Q: The target is the large ribosomal subunit protein bL33m from Saccharomycetales: MVKVKSKNSVIKLLSTAASGYSRYISIKKGAPLVTQVRYDPVVKRHVLFKEAKKRKVAERKPLDFLRTAK

The starting antibody Fv, numbered sequentially along each chain, is: VH: EVQLVESGGGLVQPDGSLRLSCAVSGYSLDDIGSNNWIRQAPGKGLEWVASVDFIEFETYNPSVKGRITISRDDSKNTFYLQMNSLRAEDTAVYYCAREVQTEYGKPMDVWGQGTLVTVSS VL: DIQLTQSPSSLSASVGDRVTITCRASQSLSDDGINALNWYQQKPGKAPKLLIYAASNLQSGVPSRFSGSGSGTDFTLTISSLQPEDFATYYCQQYLVNRWTFGQGTKVEIK

A model of the two together, with the target as the first chain:
Amino acid sequence: MVKVKSKNSVIKLLSTAASGYSRYISIKKGAPLVTQVRYDPVVKRHVLFKEAKKRKVAERKPLDFLRTAK
Amino acid sequence: EVQLVESGGGLVQPDGSLRLSCAVSGYSLDDIGSNNWIRQAPGKGLEWVASVDFIEFETYNPSVKGRITISRDDSKNTFYLQMNSLRAEDTAVYYCAREVQTEYGKPMDVWGQGTLVTVSS
Amino acid sequence: DIQLTQSPSSLSASVGDRVTITCRASQSLSDDGINALNWYQQKPGKAPKLLIYAASNLQSGVPSRFSGSGSGTDFTLTISSLQPEDFATYYCQQYLVNRWTFGQGTKVEIK
């Protein structure tokens, strides 16, 4: 049975320390490009993780002053 | 039931090429996890060769870099190992295996029965 | 690459014996309290079969006489009472990094 499309997808993040350590995370489809600072247990420090594959992402605005109005 | 079935093994000459196939059933190549080739030379231990995961990210053992390509065909529910410039050290039984993502780990929980590749002069 | 060294390389044992196999990693396999190590059993001419995942979790359908323990760099597979069908080669495998590596294997033979 073909599954109905989910609003989330799973992506792979790679350690920029080139350790071979990776993570999977769930995101909303079309979400902005994800980077995270997370612990890499191979190099034993926090490092930047970047997405393993390019995907279509939402545009990120330079200034977020439109979101600060309450 | 989950099954993986290898095919395409055989006798090849040095510097030859061979394409192995792993036909899967009972799951989709898009399911979270990865699909792997592991080889075992006669009388030796297990050596991981290559993997392709559910988002089509490919990873290779450095020992086979540049000579081996993993690929997948979702319409046939099959993934492949293209081996070029074969050498005597590539002689092995080649297994395909599914790695699943669980709450507690990433085991290779289902394996095929293997296909023998023999490289001889 | 992460190297895995198993001890012993082979052993002889009798049915009913308690068997202990160790696996030592060249670096810690701990990731947020979860140890990235699996154990497999392989009989001659057969594919490997998963026994233990994440160092200590028993795979469904595997007899309870098998158990795994350890953390960091030192891991143990224990068979509490060896059965005739347990004579095989056992491998540990790490998945902390995406260049998966296996131990060299431990062959368990009939005494």

A: All structures and binding changes here are computed predictions, unconfirmed by measurement.

Q: Is the mutant with methionine in place of both heavy-chain Gln101 and light-chain Gln27 worth pursuing?

A: Yes, it is predicted to bind better and becomes the reference. The start has no reliable pose, whereas heavy-chain Met101 now rests against target Tyr24 and light-chain Met27 against target Val42. Both surfaces plausibly suit a nonpolar partner.

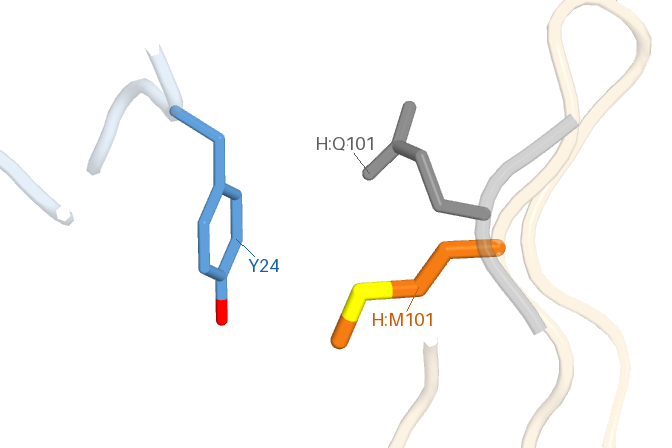
Methionine in place of heavy-chain Gln101 near Tyr24, with the old side chain gray, the new orange and the target blue. Throughout, dashed lines are the polar contacts of just the one model drawn; some don't hold up in repeat predictions, and the text doesn't count them.

Q: Are asparagine in place of heavy-chain Asp53 and valine in place of Ile55 an upgrade?

A: No, a large predicted downgrade, with no dependable pose. In the reference's CDR-H2, Asp53 forms a salt bridge with target Lys12 and a hydrogen bond with Tyr24, while Ile55 covers target Ile11 and Lys12. Losing charge, bulk or both may be responsible.

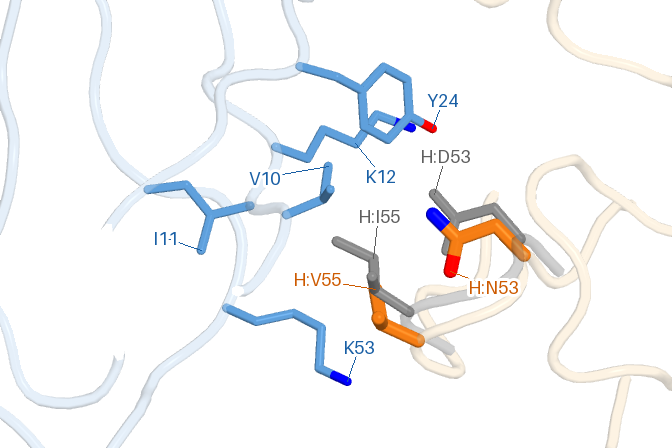
Heavy-chain Asn53 and Val55, overlaid on the reference pose near target Lys12 and Tyr24.

Q: Do glycine in place of heavy-chain Asp53 and leucine in place of Phe54 help or hurt?

A: They hurt predicted binding badly, again leaving no reliable pose. Glycine removes the carboxylate, and leucine replaces a ring lying against target Val10 and Tyr24. Both mutants lacking Asp53 fare poorly, hinting that it matters.

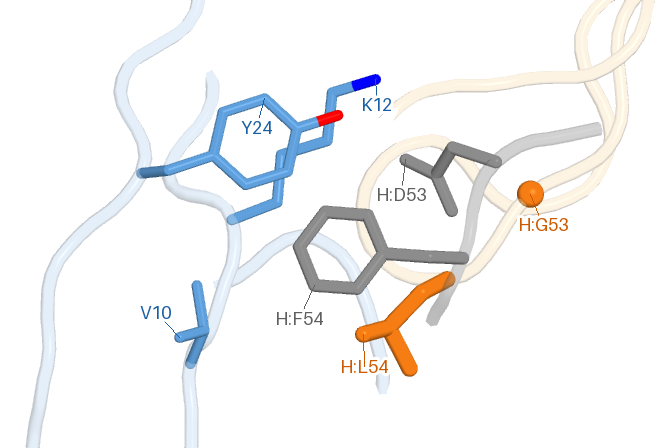
Heavy-chain Gly53 and Leu54, overlaid on the reference pose near target Val10, Lys12 and Tyr24.

Q: With leucine in place of light-chain Ser30 and aspartate in place of Asn98, is affinity gained or lost?

A: It is predicted to rise, and both substitutions join the reference. Asp98 in CDR-L3 keeps asparagine's backbone hydrogen bond to target Gly20 and its bond to Ser22, adding a salt bridge with Lys12. That seems the likelier cause, since light-chain residue 30 only grazes target Pro41 either way.

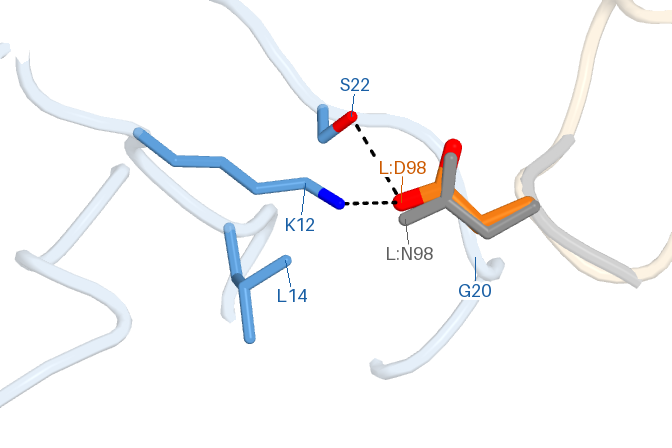
Aspartate in place of light-chain Asn98, with target Lys12, Gly20 and Ser22.

Q: What happens with asparagine in place of heavy-chain Glu56, glycine in place of light-chain Leu30 and glutamate in place of light-chain Asp31?

A: Predicted binding deteriorates, though the contacts don't show why. Light-chain Glu31 still touches and hydrogen-bonds to target Tyr21, and the other two positions remain marginal, beside target Lys53 and Pro41.

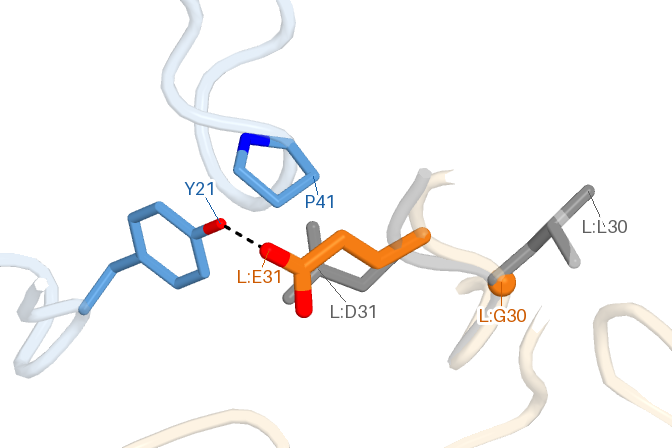
Light-chain Gly30 and Glu31, with target Tyr21 and Pro41.

Q: Is the mutant with tyrosine in place of heavy-chain Ile32 and isoleucine in place of Phe57 better, worse or the same?

A: About the same in the prediction, so the reference stands. Tyr32 just brushes target Val10, where Ile32 has no lasting contact. Ile57 loses target Ala52 but keeps Lys12 and Lys53, suggesting that a ring is dispensable here.

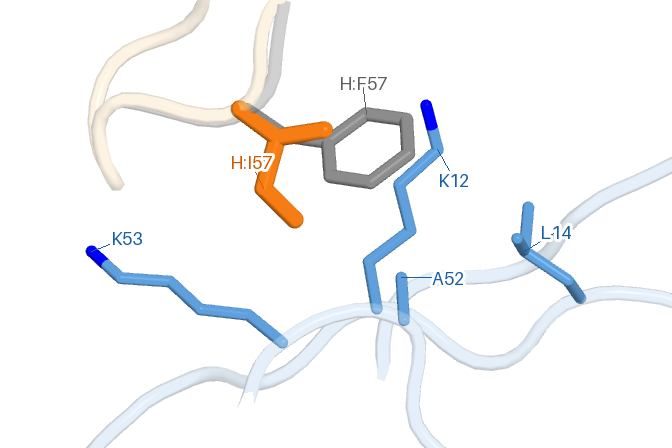
Isoleucine in place of heavy-chain Phe57, with target Lys12, Ala52 and Lys53.

Q: Is it worth pursuing leucine in place of light-chain Asp31 with glutamate in place of Asp98?

A: No, predicted binding is far worse, with no trustworthy pose. Leucine cannot make Asp31's hydrogen bond to target Tyr21. Glutamate keeps the charge but may be too long to engage target Lys12 and Ser22 together.

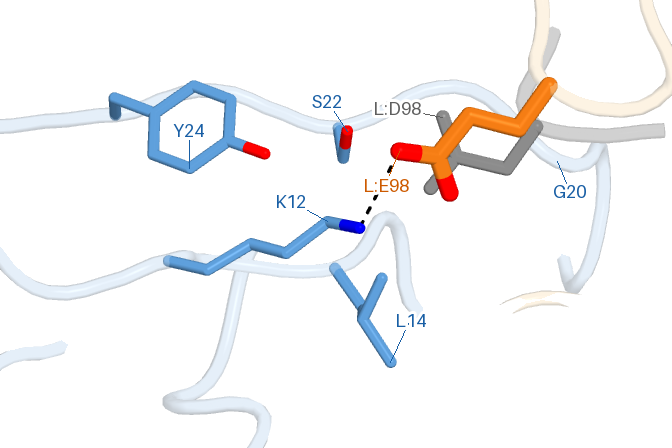
Glutamate in place of light-chain Asp98, with target Lys12, Gly20 and Ser22.

Q: Are serine in place of heavy-chain Glu103 and leucine in place of light-chain Trp100 an upgrade?

A: Yes, a predicted upgrade, and both are carried forward. Neither CDR3 position holds a steady target contact before or after, so contacts leave the gain unexplained.

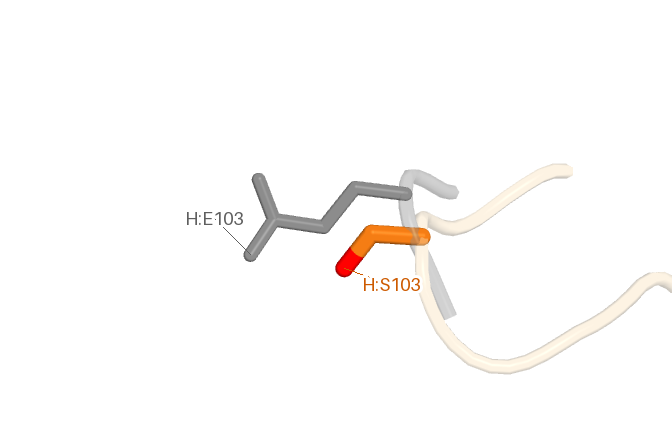
Serine in place of heavy-chain Glu103, with no target residue close enough to draw.

Q: Do glutamine in place of heavy-chain Phe54 and proline in place of light-chain Asp31 help or hurt?

A: They are predicted to hurt greatly. Gln54 only skims target Val10 and Tyr24, which the ring covers. Pro31 leaves target Tyr21 for Pro41, although light-chain Asp32 takes over the hydrogen bond. Lost packing at either site could explain the drop.

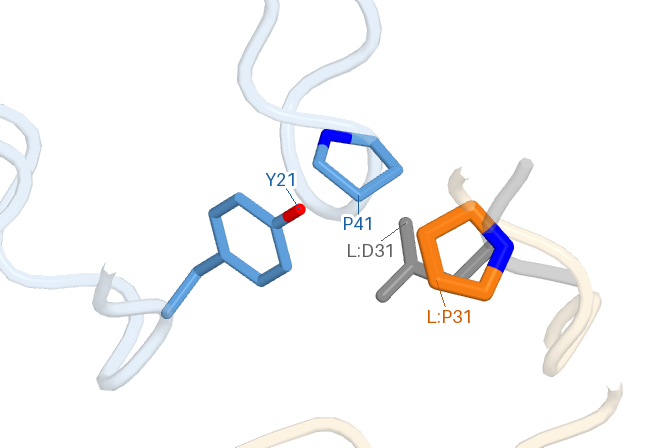
Proline in place of light-chain Asp31, with target Tyr21 and Pro41.

Q: Does tryptophan in place of both heavy-chain Ile55 and light-chain Asp98 gain or lose affinity?

A: It loses much predicted affinity, and the pose shifts. Trp55 reaches target Arg55 and the Val10 backbone but leaves Lys12 and Tyr24. Trp98 stays on target Gly20, giving up Lys12 and Ser22. Heavy-chain Asp53 also loses its bond to target Tyr24, and new polar contacts elsewhere apparently cannot compensate.

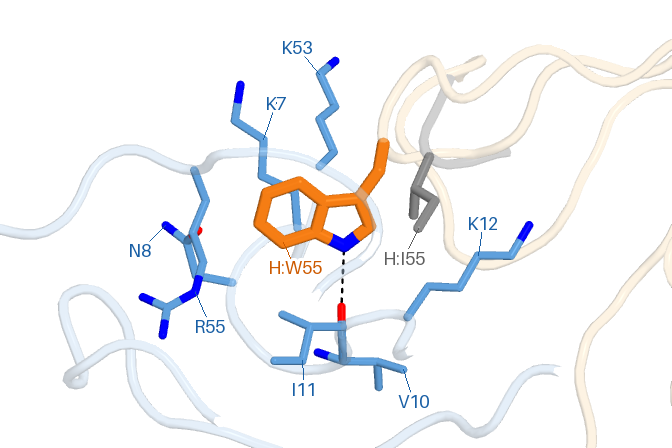
Tryptophan in place of heavy-chain Ile55, with target Val10, Ile11, Lys12 and Arg55.

Q: What happens with phenylalanine in place of light-chain Leu96 and threonine in place of Asp98?

A: Predicted binding deteriorates sharply. Leu96 touches target Tyr21 and Val42, whereas Phe96 trades Tyr21 for Pro41. Uncharged Thr98 keeps only the backbone bond to target Gly20, and a new salt bridge from heavy-chain Glu56 to target Lys53 seems insufficient compensation.

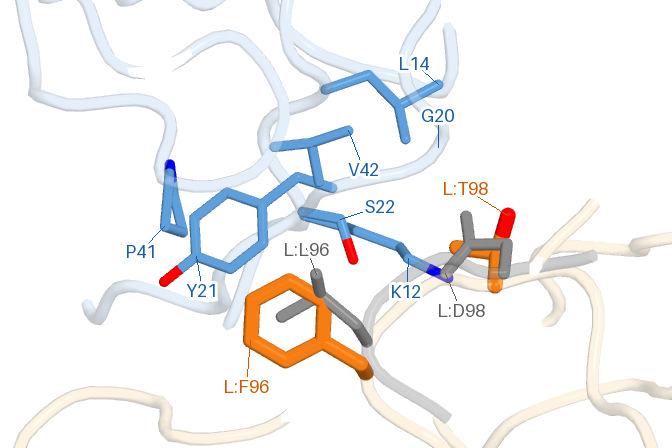
Light-chain Phe96 and Thr98, with target Lys12, Gly20, Tyr21, Ser22 and Val42.

Q: Is arginine in place of heavy-chain Ile55, with alanine in place of light-chain Leu96, better, worse or the same?

A: Far worse in the prediction, with no reliable pose. Arginine brings positive charge to a site beside target Lys12, which may repel it, and alanine is probably too short to span target Tyr21 and Val42.

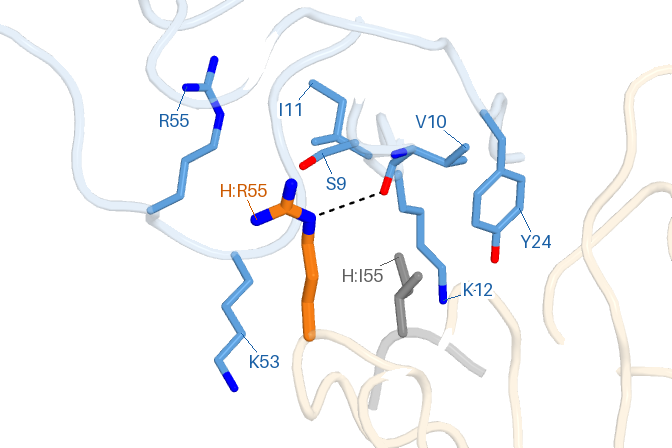
Arginine in place of heavy-chain Ile55, with target Ile11, Lys12, Tyr24 and Lys53.

Q: Is the mutant with leucine in place of heavy-chain Ile55, isoleucine in place of Phe57 and phenylalanine in place of Met101 worth pursuing?

A: Yes, it is predicted to bind better and becomes the reference. Leu55 keeps isoleucine's contacts and adds target Val10, while Ile57 gives up target Leu14 and Ala52. Phe101 stays against target Tyr24, perhaps benefiting from contact between two rings. No substitution can be credited alone.

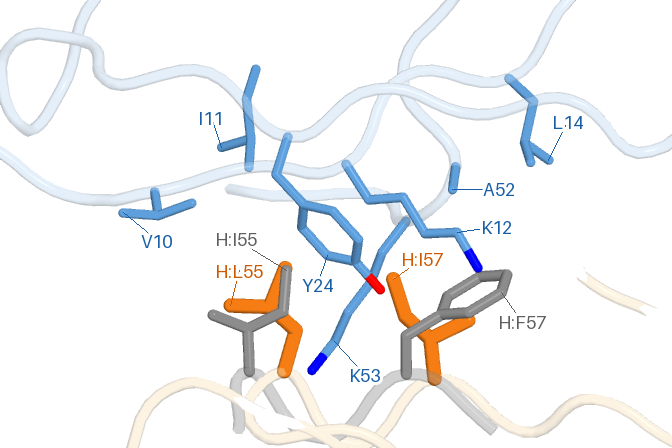
Heavy-chain Leu55 and Ile57, with target Val10, Ile11, Lys12 and Lys53.

Q: Are serine in place of light-chain Leu96 and tyrosine in place of Asp98 an upgrade?

A: No, a steep predicted downgrade, with no dependable pose. Serine offers little nonpolar surface to target Tyr21 and Val42, and tyrosine cannot form the salt bridge with target Lys12. Either loss could matter.

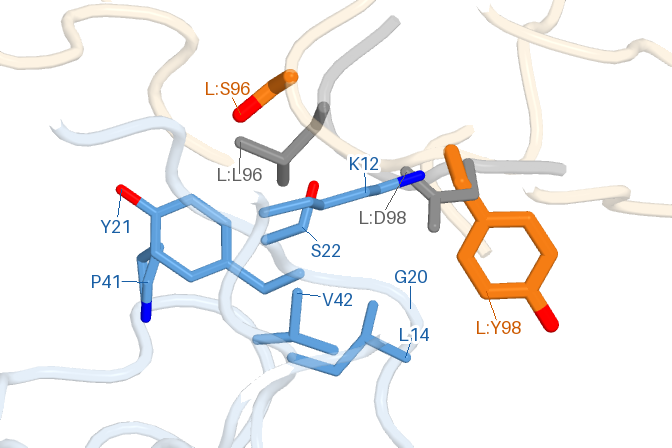
Light-chain Ser96 and Tyr98, with target Lys12, Tyr21, Ser22 and Val42.

Q: Do tryptophan in place of light-chain Leu96 and leucine in place of Val97 help or hurt?

A: They hurt predicted binding severely. Trp96 adds target Pro41 to Tyr21 and Val42, and Leu97 adds target Tyr21 to Gly20. These extra contacts don't explain the loss, though crowding might.

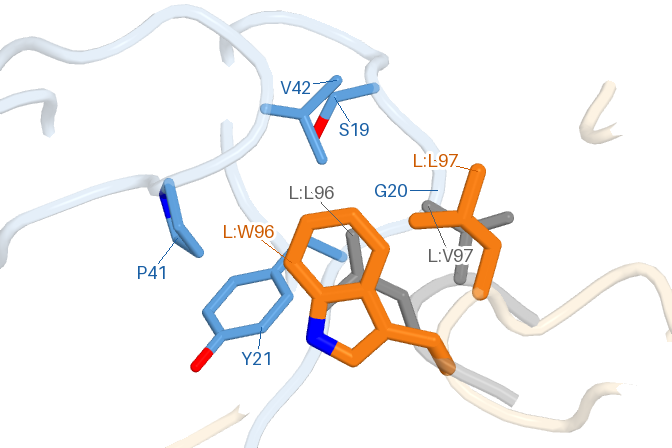
Light-chain Trp96 and Leu97, with target Gly20, Tyr21, Pro41 and Val42.

Q: With isoleucine in place of heavy-chain Leu55 and glutamine in place of light-chain Met27, is affinity gained or lost?

A: Neither; predicted affinity is roughly conserved, and the reference stays. Ile55 covers the same target residues but lacks the backbone bond to Lys53. Gln27 loosens contact with target Val42, while heavy-chain Asp53 gains packing against target Tyr24. This hints that the earlier gains owe more to heavy-chain position 101 than to Leu55 or Met27.

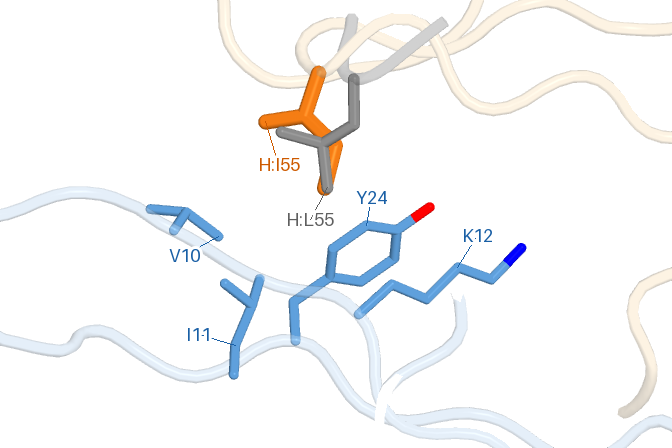
Isoleucine in place of heavy-chain Leu55, with target Val10, Ile11, Lys12 and Tyr24.

Q: Which design is best overall?

A: The reference, confidently posed and predicted to bind far better than the start. It carries heavy-chain Leu55, Ile57, Phe101 and Ser103, and light-chain Met27, Leu30, Asp98 and Leu100: VH: EVQLVESGGGLVQPDGSLRLSCAVSGYSLDDIGSNNWIRQAPGKGLEWVASVDFLEIETYNPSVKGRITISRDDSKNTFYLQMNSLRAEDTAVYYCAREVFTSYGKPMDVWGQGTLVTVSS VL: DIQLTQSPSSLSASVGDRVTITCRASMSLLDDGINALNWYQQKPGKAPKLLIYAASNLQSGVPSRFSGSGSGTDFTLTISSLQPEDFATYYCQQYLVDRLTFGQGTKVEIK

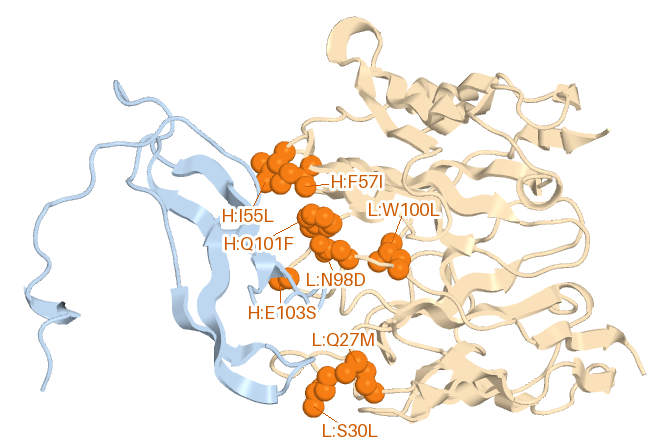
The final complex, with the target pale blue, the binder pale orange and side chains changed from the start as orange spheres.

Q: What does this target want from a binder?

A: The predictions favor nonpolar cover for the target strands bearing Val10, Ile11, Lys12 and Tyr24. The heavy chain supplies it with Phe54, leucine or isoleucine at 55, isoleucine or phenylalanine at 57, and phenylalanine at 101, while its Asp53 hydrogen-bonds to Tyr24.

On the light chain, they favor Asp98 for target Lys12, Gly20 and Ser22, Asp31 for Tyr21, and the modestly sized Leu96 and Val97 against the loops holding Gly20, Tyr21 and Val42.

They disfavor replacing those three aspartates or heavy-chain Phe54, making light-chain Leu96 much larger or smaller, and putting valine, tryptophan or arginine at heavy-chain 55. Because substitutions always come in combination, these preferences for single positions remain inferences.